The target is a bacterial DUF1858 domain-containing protein.

Target sequence: MTVSTKISKDTTIEEITENHPQLIKPLKKYGIKCIACGEPVWGTIEDNAKNKGIENIDEIVVSLNNILGEE

Starting minibinder sequence: SSFARTYLRAIAAGPENPYIYLAFLETVLRAPRLSERILRAIIFMFIALFQEFDVPEEAYRLFRRVRKRRMTKRDVRRVIRIVRRIIRRLQ

The two are predicted to dock like this:
């Protein structure tokens, strides 16, 4: 069975917090916060990964989609 | 600024401290109603809570209710019970 991919590197942090809140803590474990300094974090997963110098974004996206598949 | 803004700043300063979430929610219960500003503050509180703690499935259901603007003070009391459980597990 092919699992439908729901998260990509172009997915915004806002979409995560609105539609996939179970991914918020996994994202923080990778260094990507969804809220910082009392404010929502802007941009896509890719934007935030690049700003943090995170090189393994494709692996992160696979991991996040695996978590959604377990739900 | 409103009490909501003050508490969100406190959460930002120490998000791993669950007592700040509890204090916020108890203050919410004392408000005359759950205004749009208060509901938005509860939404931000949930995002911080999810970021910092392991939460039960009930927390995600209550989050959906506040996003739909359907949260009641009874629901707020349920969130308080969740935060108290988190506090007990850390003791």
């Amino acid at each position: 069975m092919t699992v439908s991919t729901k998260i990509s590197k172009d997915t915004t942090i806002e979409e995560i917090t609105e539609n996939h809140p179970q991914l918020i803590k996994p994202l923080k474990k990778y260094g990507i916060k969804c809220i910082a300094c009392g404010e929502p974090v802007w941009g896509t997963i890719e934007d935030n990964a690049k700003n943090k110098g995170i090189e393994n974004i494709d692996e992160i996206v696979v991991s996040l989609n695996n978590i959604l598949g377990e739900e | 600024s409103s009490f909501a803004r003050t508490y969100l700043r406190a959460i930002a300063a120490g998000p791993e401290n669950p007592y700040i979430y509890l204090a916020f929610l108890e203050t919410v219960l004392r408000a005359p109603r759950l205004s749009e500003r208060i509901l938005r503050a509860i939404i931000f509180m949930f995002i911080a809570l999810f970021q910092e703690f392991d939460v039960p499935e009930e927390a995600y259901r209550l989050f959906r209710r506040v996003r739909k603007r359907r949260m009641t003070k009874r629901d707020v009391r349920r969130v308080i019970r969740i935060v108290r459980r988190i506090i007990r597990r850390l003791q």

All structures and effects on binding described here come from computed models of the complex, not from measurements.

## Step 1: V76I

V76, in the binder's fifth helix, makes no consistent contact with the target. What happens when it becomes the slightly larger isoleucine?

Prediction: V76I is predicted to be tolerated, with no clear gain, and the starting design remains the best design so far. I76 also stays clear of the target, so its extra carbon probably has nothing to add to the interface.

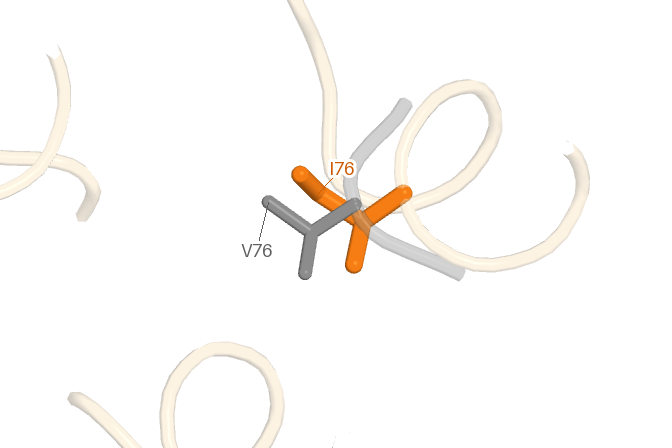
V76I is shown with no target residue near enough to draw; close-ups color the old side chain gray, the new one orange and target residues blue. These views use one predicted model apiece and draw its polar contacts as dashes; the discussion ignores those that don't recur across predictions.

## Step 2: I47F

I47, in the binder's third helix, rests against the target's T17 and I35. How does an aromatic ring fare here?

Prediction: The mutant is predicted to bind more weakly, so I47 stays. F47 meets the same target residues, and the contacts alone do not explain the loss. A branched aliphatic side chain may fit this spot better than a broad, rigid ring.

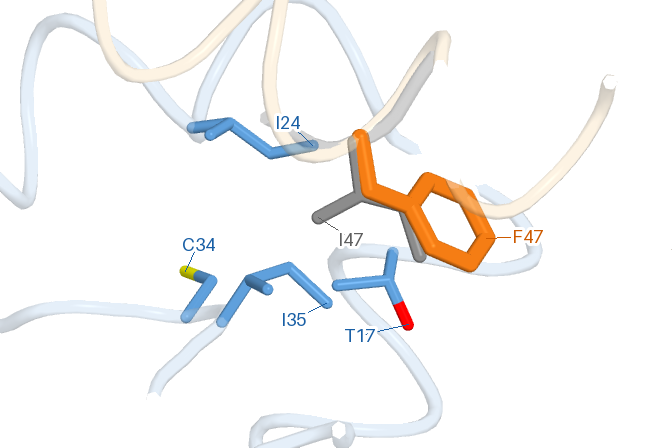
I47F is shown with the target's T17, I24, C34 and I35.

## Step 3: A12I

A12, in the binder's first helix, just grazes C37 and G38 in a target loop. What does a bulkier hydrophobic residue do?

Prediction: The calculation shows no real preference, and A12 is kept. I12 has no lasting contact with the target, and the binder's F44 loses its contact with the target's I35. The added bulk apparently finds no useful surface to cover.

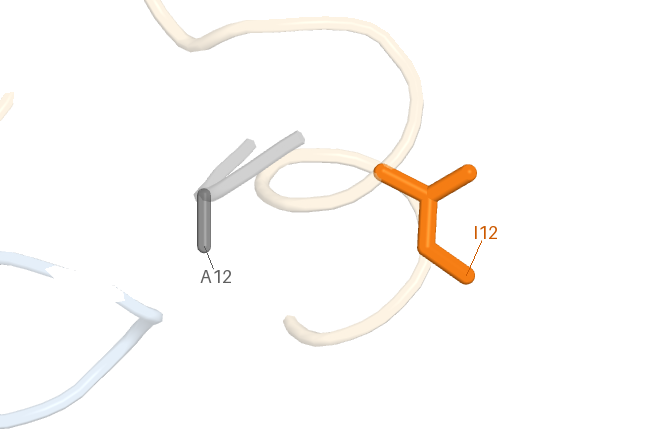
A12I is shown with the old binder laid onto the new pose and no target residue close enough to draw.

## Step 4: F50E

F50, in the binder's third helix, lies against the target's P21 and I24. What follows from exchanging it for glutamate?

Prediction: F50E is predicted to be severely damaging and is discarded. E50 only brushes the target's P21, I24 and K25. Proline and isoleucine offer a nonpolar surface that suits a phenyl ring but does little for a carboxylate, and the nearby lysine does not seem to compensate.

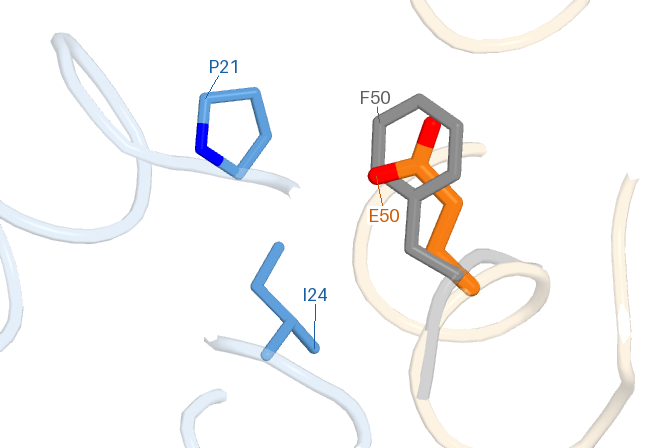
F50E is shown with the target's P21 and I24.

## Step 5: F63M

F63, in the binder's fourth helix, sits against the target's T17 and P21. How does a flexible methionine compare?

Prediction: F63M is expected neither to help nor to hurt, so F63 stays. M63 touches both target residues only lightly, while the binder's R67 shifts its hydrogen bond from the backbone of the target's E18 to that of T17. Close packing by the ring appears dispensable.

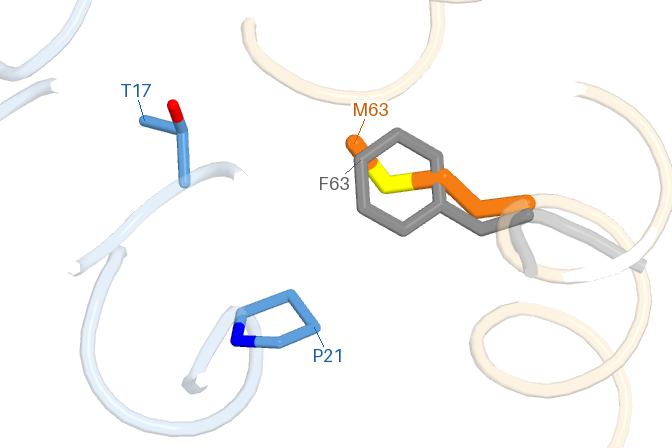
F63M is shown with the target's T17 and P21.

## Step 6: F63L

The binder's F63 still contacts the target's T17 and P21. What if it becomes leucine?

Prediction: This mutant is predicted to bind about as tightly as the starting design and is not adopted. L63 keeps the contact with P21 but not T17, and the binder's R67 again moves its hydrogen bond from the target's E18 backbone to T17. The position seems to accept varied hydrophobic shapes.

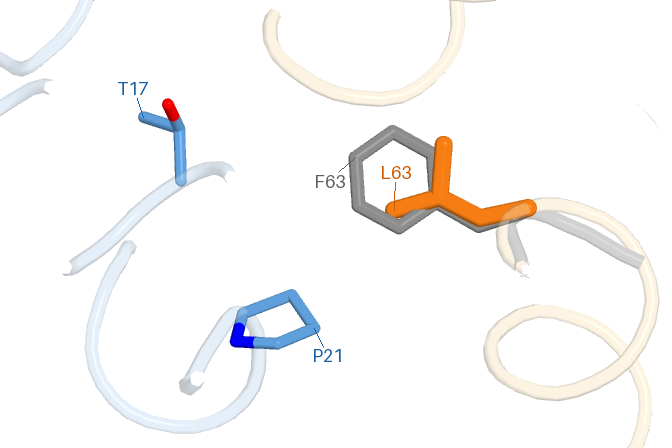
F63L is shown with the target's T17 and P21.

## Step 7: A12G

The binder's A12 is in slight contact with the target's C37 and G38. What comes of removing its methyl group?

Prediction: A12G is favored by the calculation, and the mutant becomes the best design so far. G12 makes the same faint contacts, so they do not account for the gain. Glycine usually costs helix stability, but here it may let the first helix settle more comfortably beside the target loop.

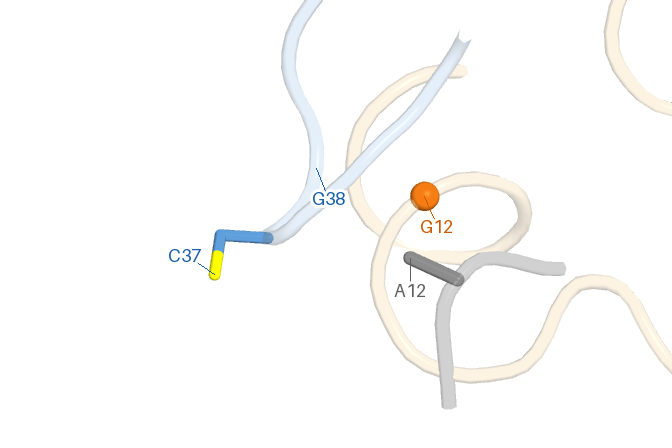
A12G is shown with the target's C37 and G38.

## Step 8: F50E

The binder's F50 covers the target's P21 and I24 in the A12G design too. How does glutamate fare in this background?

Prediction: The mutation is again expected to hurt badly, and F50 is retained. This time the binder cannot be placed reliably on the target, so no new contacts can be described. Both results suggest that this nonpolar patch needs a hydrophobic partner.

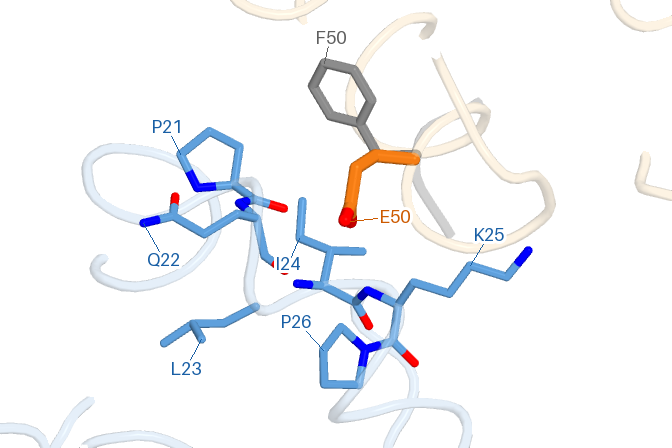
F50E is shown with the variant laid onto the earlier design's pose, beside target residues P21 through P26.

## Step 9: G12M

The binder's G12 skims the target's C37 and G38. What is the effect of a long, flexible, nonpolar side chain?

Prediction: G12M is predicted to be tolerated without improving on glycine, which stays. M12 lies along the target's I35, A36 and C37, and the binder's I47 gains a contact with the target's C34. The added packing may offset a cost of fitting in the side chain, but a simple rule that smaller is better does not hold here.

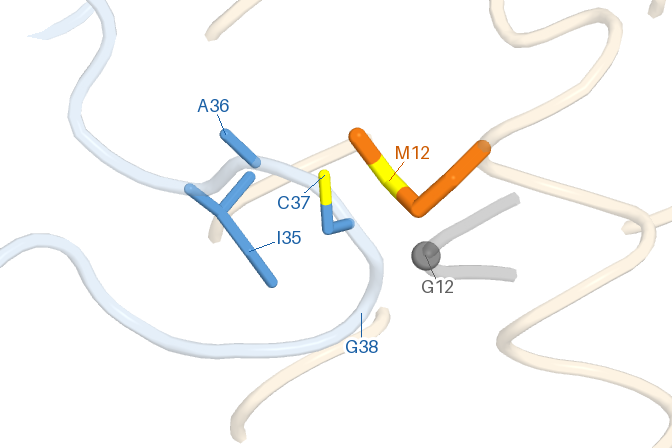
G12M is shown with the target's I35, A36, C37 and G38.

## Step 10: F63Y

In the best design so far, the binder's F63 rests on the target's P21. What does adding a hydroxyl to the ring do?

Prediction: The mutant is predicted to bind more tightly, making A12G+F63Y the best design so far. Y63 keeps the contact with P21 and forms a hydrogen bond to the backbone of the target's T17. That bond is the likely source of the gain, since the side chains of phenylalanine, methionine and leucine cannot donate one and all perform similarly.

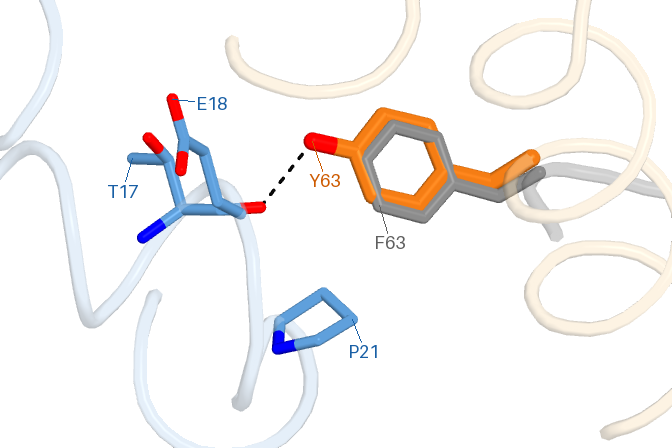
F63Y is shown with the target's T17, E18 and P21.

## Step 11: F44W

F44, in the binder's third helix, now spans the target's I35, G38, E39 and P40. How does the larger tryptophan compare?

Prediction: The calculation rates the two about equally, so F44 stays. W44 contacts I35 and P40 but not G38 or E39, while the binder's I47 picks up the target's I24. The bigger ring seems to redistribute the packing without improving it.

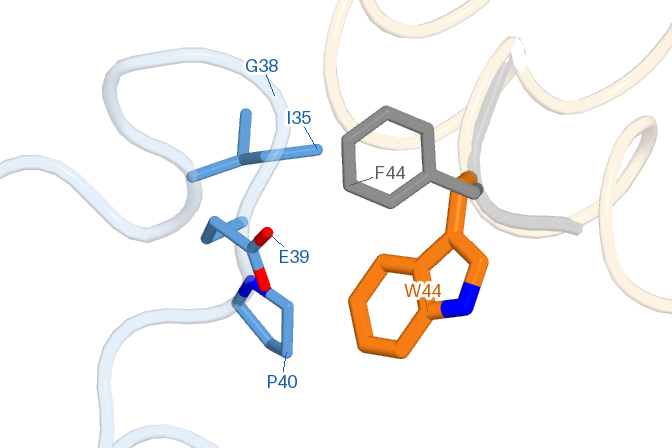
F44W is shown with the target's I35, G38, E39 and P40.

## Step 12: G12N

The binder's G12 makes only glancing contact with the target's C37 and G38. What happens with a polar asparagine here?

Prediction: G12N is disfavored by the calculation, and glycine is kept. Yet N12 fits against both C37 and G38 and forms hydrogen bonds to their backbone, so the contacts do not explain the loss. Since nonpolar methionine is tolerated, one possibility is that these bonds fail to repay the cost of stripping water from the amide.

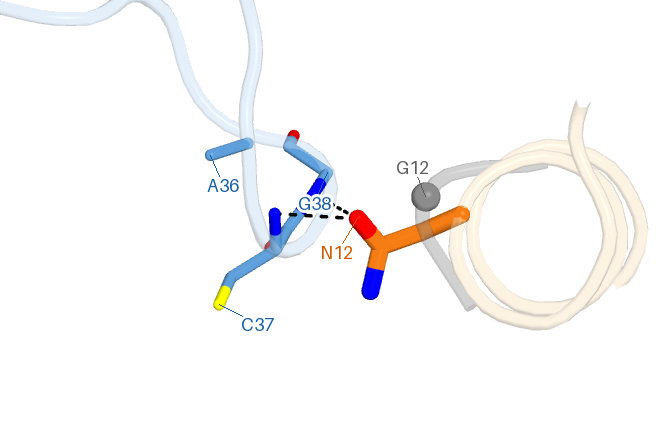
G12N is shown with the target's A36, C37 and G38.

## Step 13: L8V

L8, in the binder's first helix, has no persistent contact with the target. What does the shorter valine do?

Prediction: Binding is predicted to be essentially unchanged, and L8 stays. V8 does not engage the target either, which probably explains why the exchange matters so little.

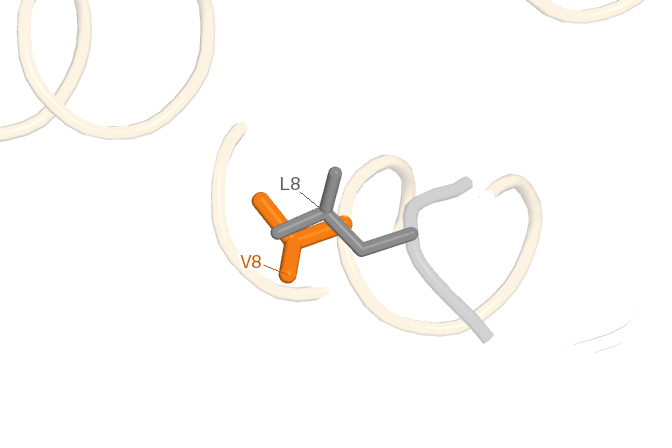
L8V is shown with no target residue within drawing range.

## Step 14: E52M

E52, in the binder's third helix, lies against the target's K28 and forms a salt bridge with it. How does methionine, similar in length but uncharged, fare?

Prediction: The mutant is predicted to bind far more weakly and is dropped. The calculation finds no dependable arrangement of the complex, leaving the contacts of M52 unknown. Methionine could lie along a lysine's carbon chain but cannot pair with its charge, which points to the lost salt bridge as the cause.

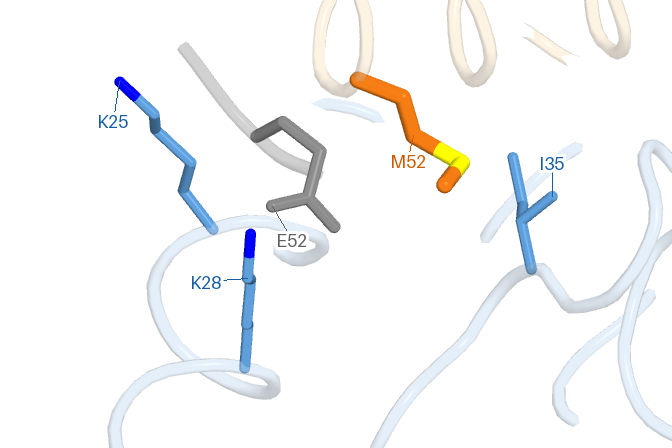
E52M is shown with the target's K25, K28 and I35.

## Step 15: E52A

The binder's E52 remains paired with the target's K28. What if it is trimmed to alanine?

Prediction: E52A is strongly disfavored by the calculation, so glutamate stays. Once more, the binder's placement is too uncertain to read contacts from. With both a long and a short neutral residue faring so poorly, the missing negative charge is a likelier explanation than size.

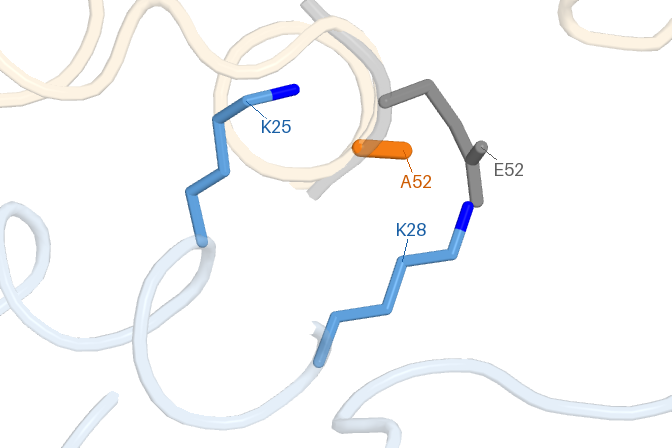
E52A is shown with the variant laid onto the earlier design's pose, near the target's K25 and K28.

## Step 16: F53Y

F53, in the loop after the binder's third helix, lightly touches the target's K25. What does tyrosine do in its place?

Prediction: F53Y is expected to make little difference and is not carried forward. Y53 has the same marginal contact with K25. Unlike the hydroxyl at binder position 63, this one appears to find no hydrogen-bonding partner on the target.

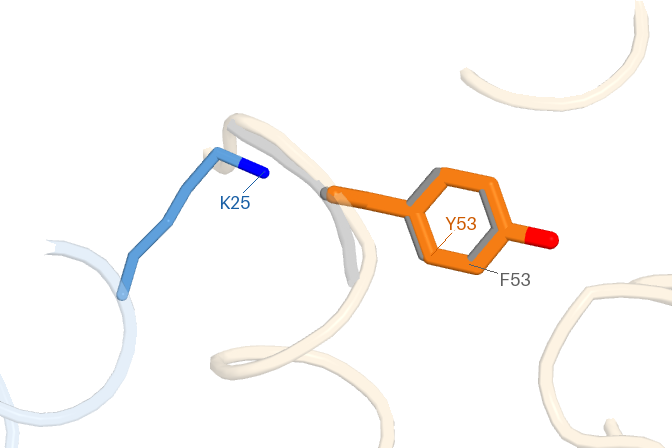
F53Y is shown with the target's K25.

## Step 17: Y60L

Y60, in the binder's fourth helix, leans on the target's P21 and Q22. What is the effect of changing it to leucine?

Prediction: Y60L is predicted to be tolerated, but it brings no advantage and Y60 remains. L60 holds on to P21 and gives up Q22. Nonpolar contact with the proline may be all that this position needs to supply.

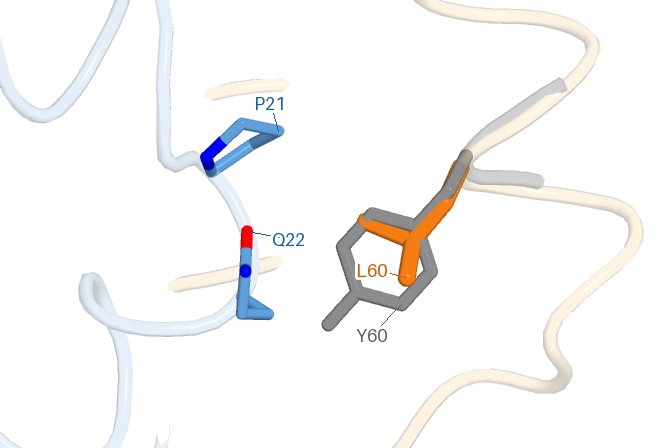
Y60L is shown with the target's P21 and Q22.

## Step 18: F44Y

The binder's F44 lies across the target's I35, G38, E39 and P40. How does tyrosine compare here?

Prediction: F44Y is predicted to be advantageous and joins the best design so far. Y44 retains only the contact with P40, while the binder's I47 gains one with the target's C34. No hydrogen bond from the new hydroxyl to the target appears, and the contacts do not readily explain the gain. The I47 contact is doubtful as a sole cause, because it also arises with G12M, which brings no improvement.

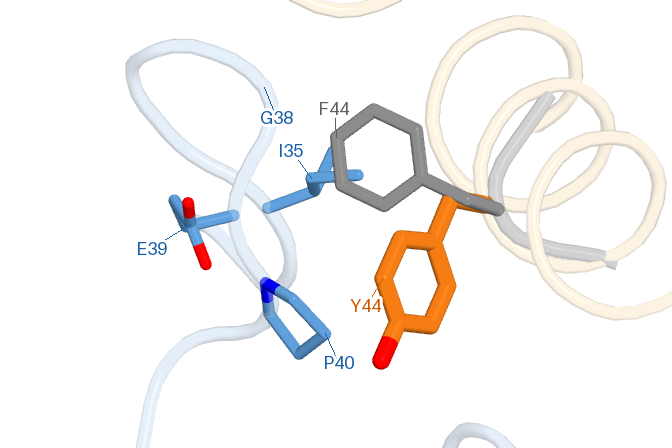
F44Y is shown with the target's I35, G38, E39 and P40.

## The resulting design

The best design overall is A12G+F44Y+F63Y. It is predicted to bind much more tightly than the starting design, and its interface is modelled with confidence.

Final sequence: SSFARTYLRAIGAGPENPYIYLAFLETVLRAPRLSERILRAIIYMFIALFQEFDVPEEAYRLYRRVRKRRMTKRDVRRVIRIVRRIIRRLQ

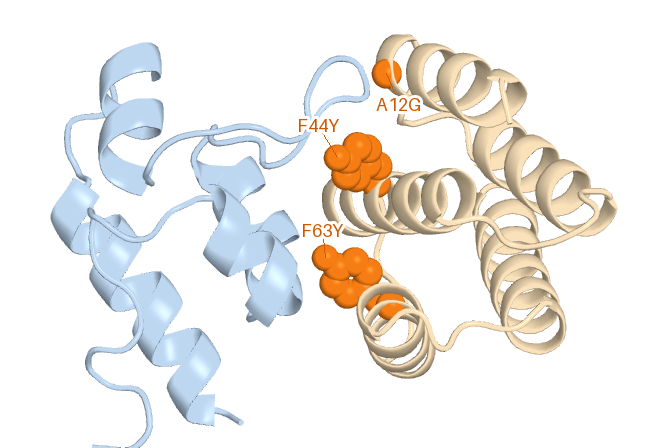
The whole final complex is shown with the target pale blue, the binder pale orange and the side chains that differ from the start as orange spheres.

## What this target wants from a binder

The predictions favor an interface built on the binder's third helix, with a hydrophobic F50 over the target's P21 and I24 and an acidic E52 paired with the target's K28. Beside them, the calculation prefers a branched I47 against the target's T17, C34 and I35, and tyrosine at binder position 44 against the target's P40.

On the fourth helix, the predictions favor Y63, which both covers the target's P21 and bonds to the T17 backbone. Binder position 60 accepts tyrosine or leucine against that same proline. In the first helix, glycine is favored at position 12, with methionine about equal. The conservative mutations at binder positions 8, 53 and 76 change little.

The final model also has the binder's Q51 nestled against the target's I24, K28 and K33 and hydrogen-bonded to the backbone of C34 and I35. The binder's D54 and R67 form salt bridges with the target's K25 and E18, respectively. These positions are never mutated, so their importance is untested.

The predictions argue most strongly against putting glutamate at binder position 50 or removing the charge at 52, and also against phenylalanine at 47 and asparagine at 12. Extra contacts or hydrogen bonds do not by themselves ensure tighter predicted binding.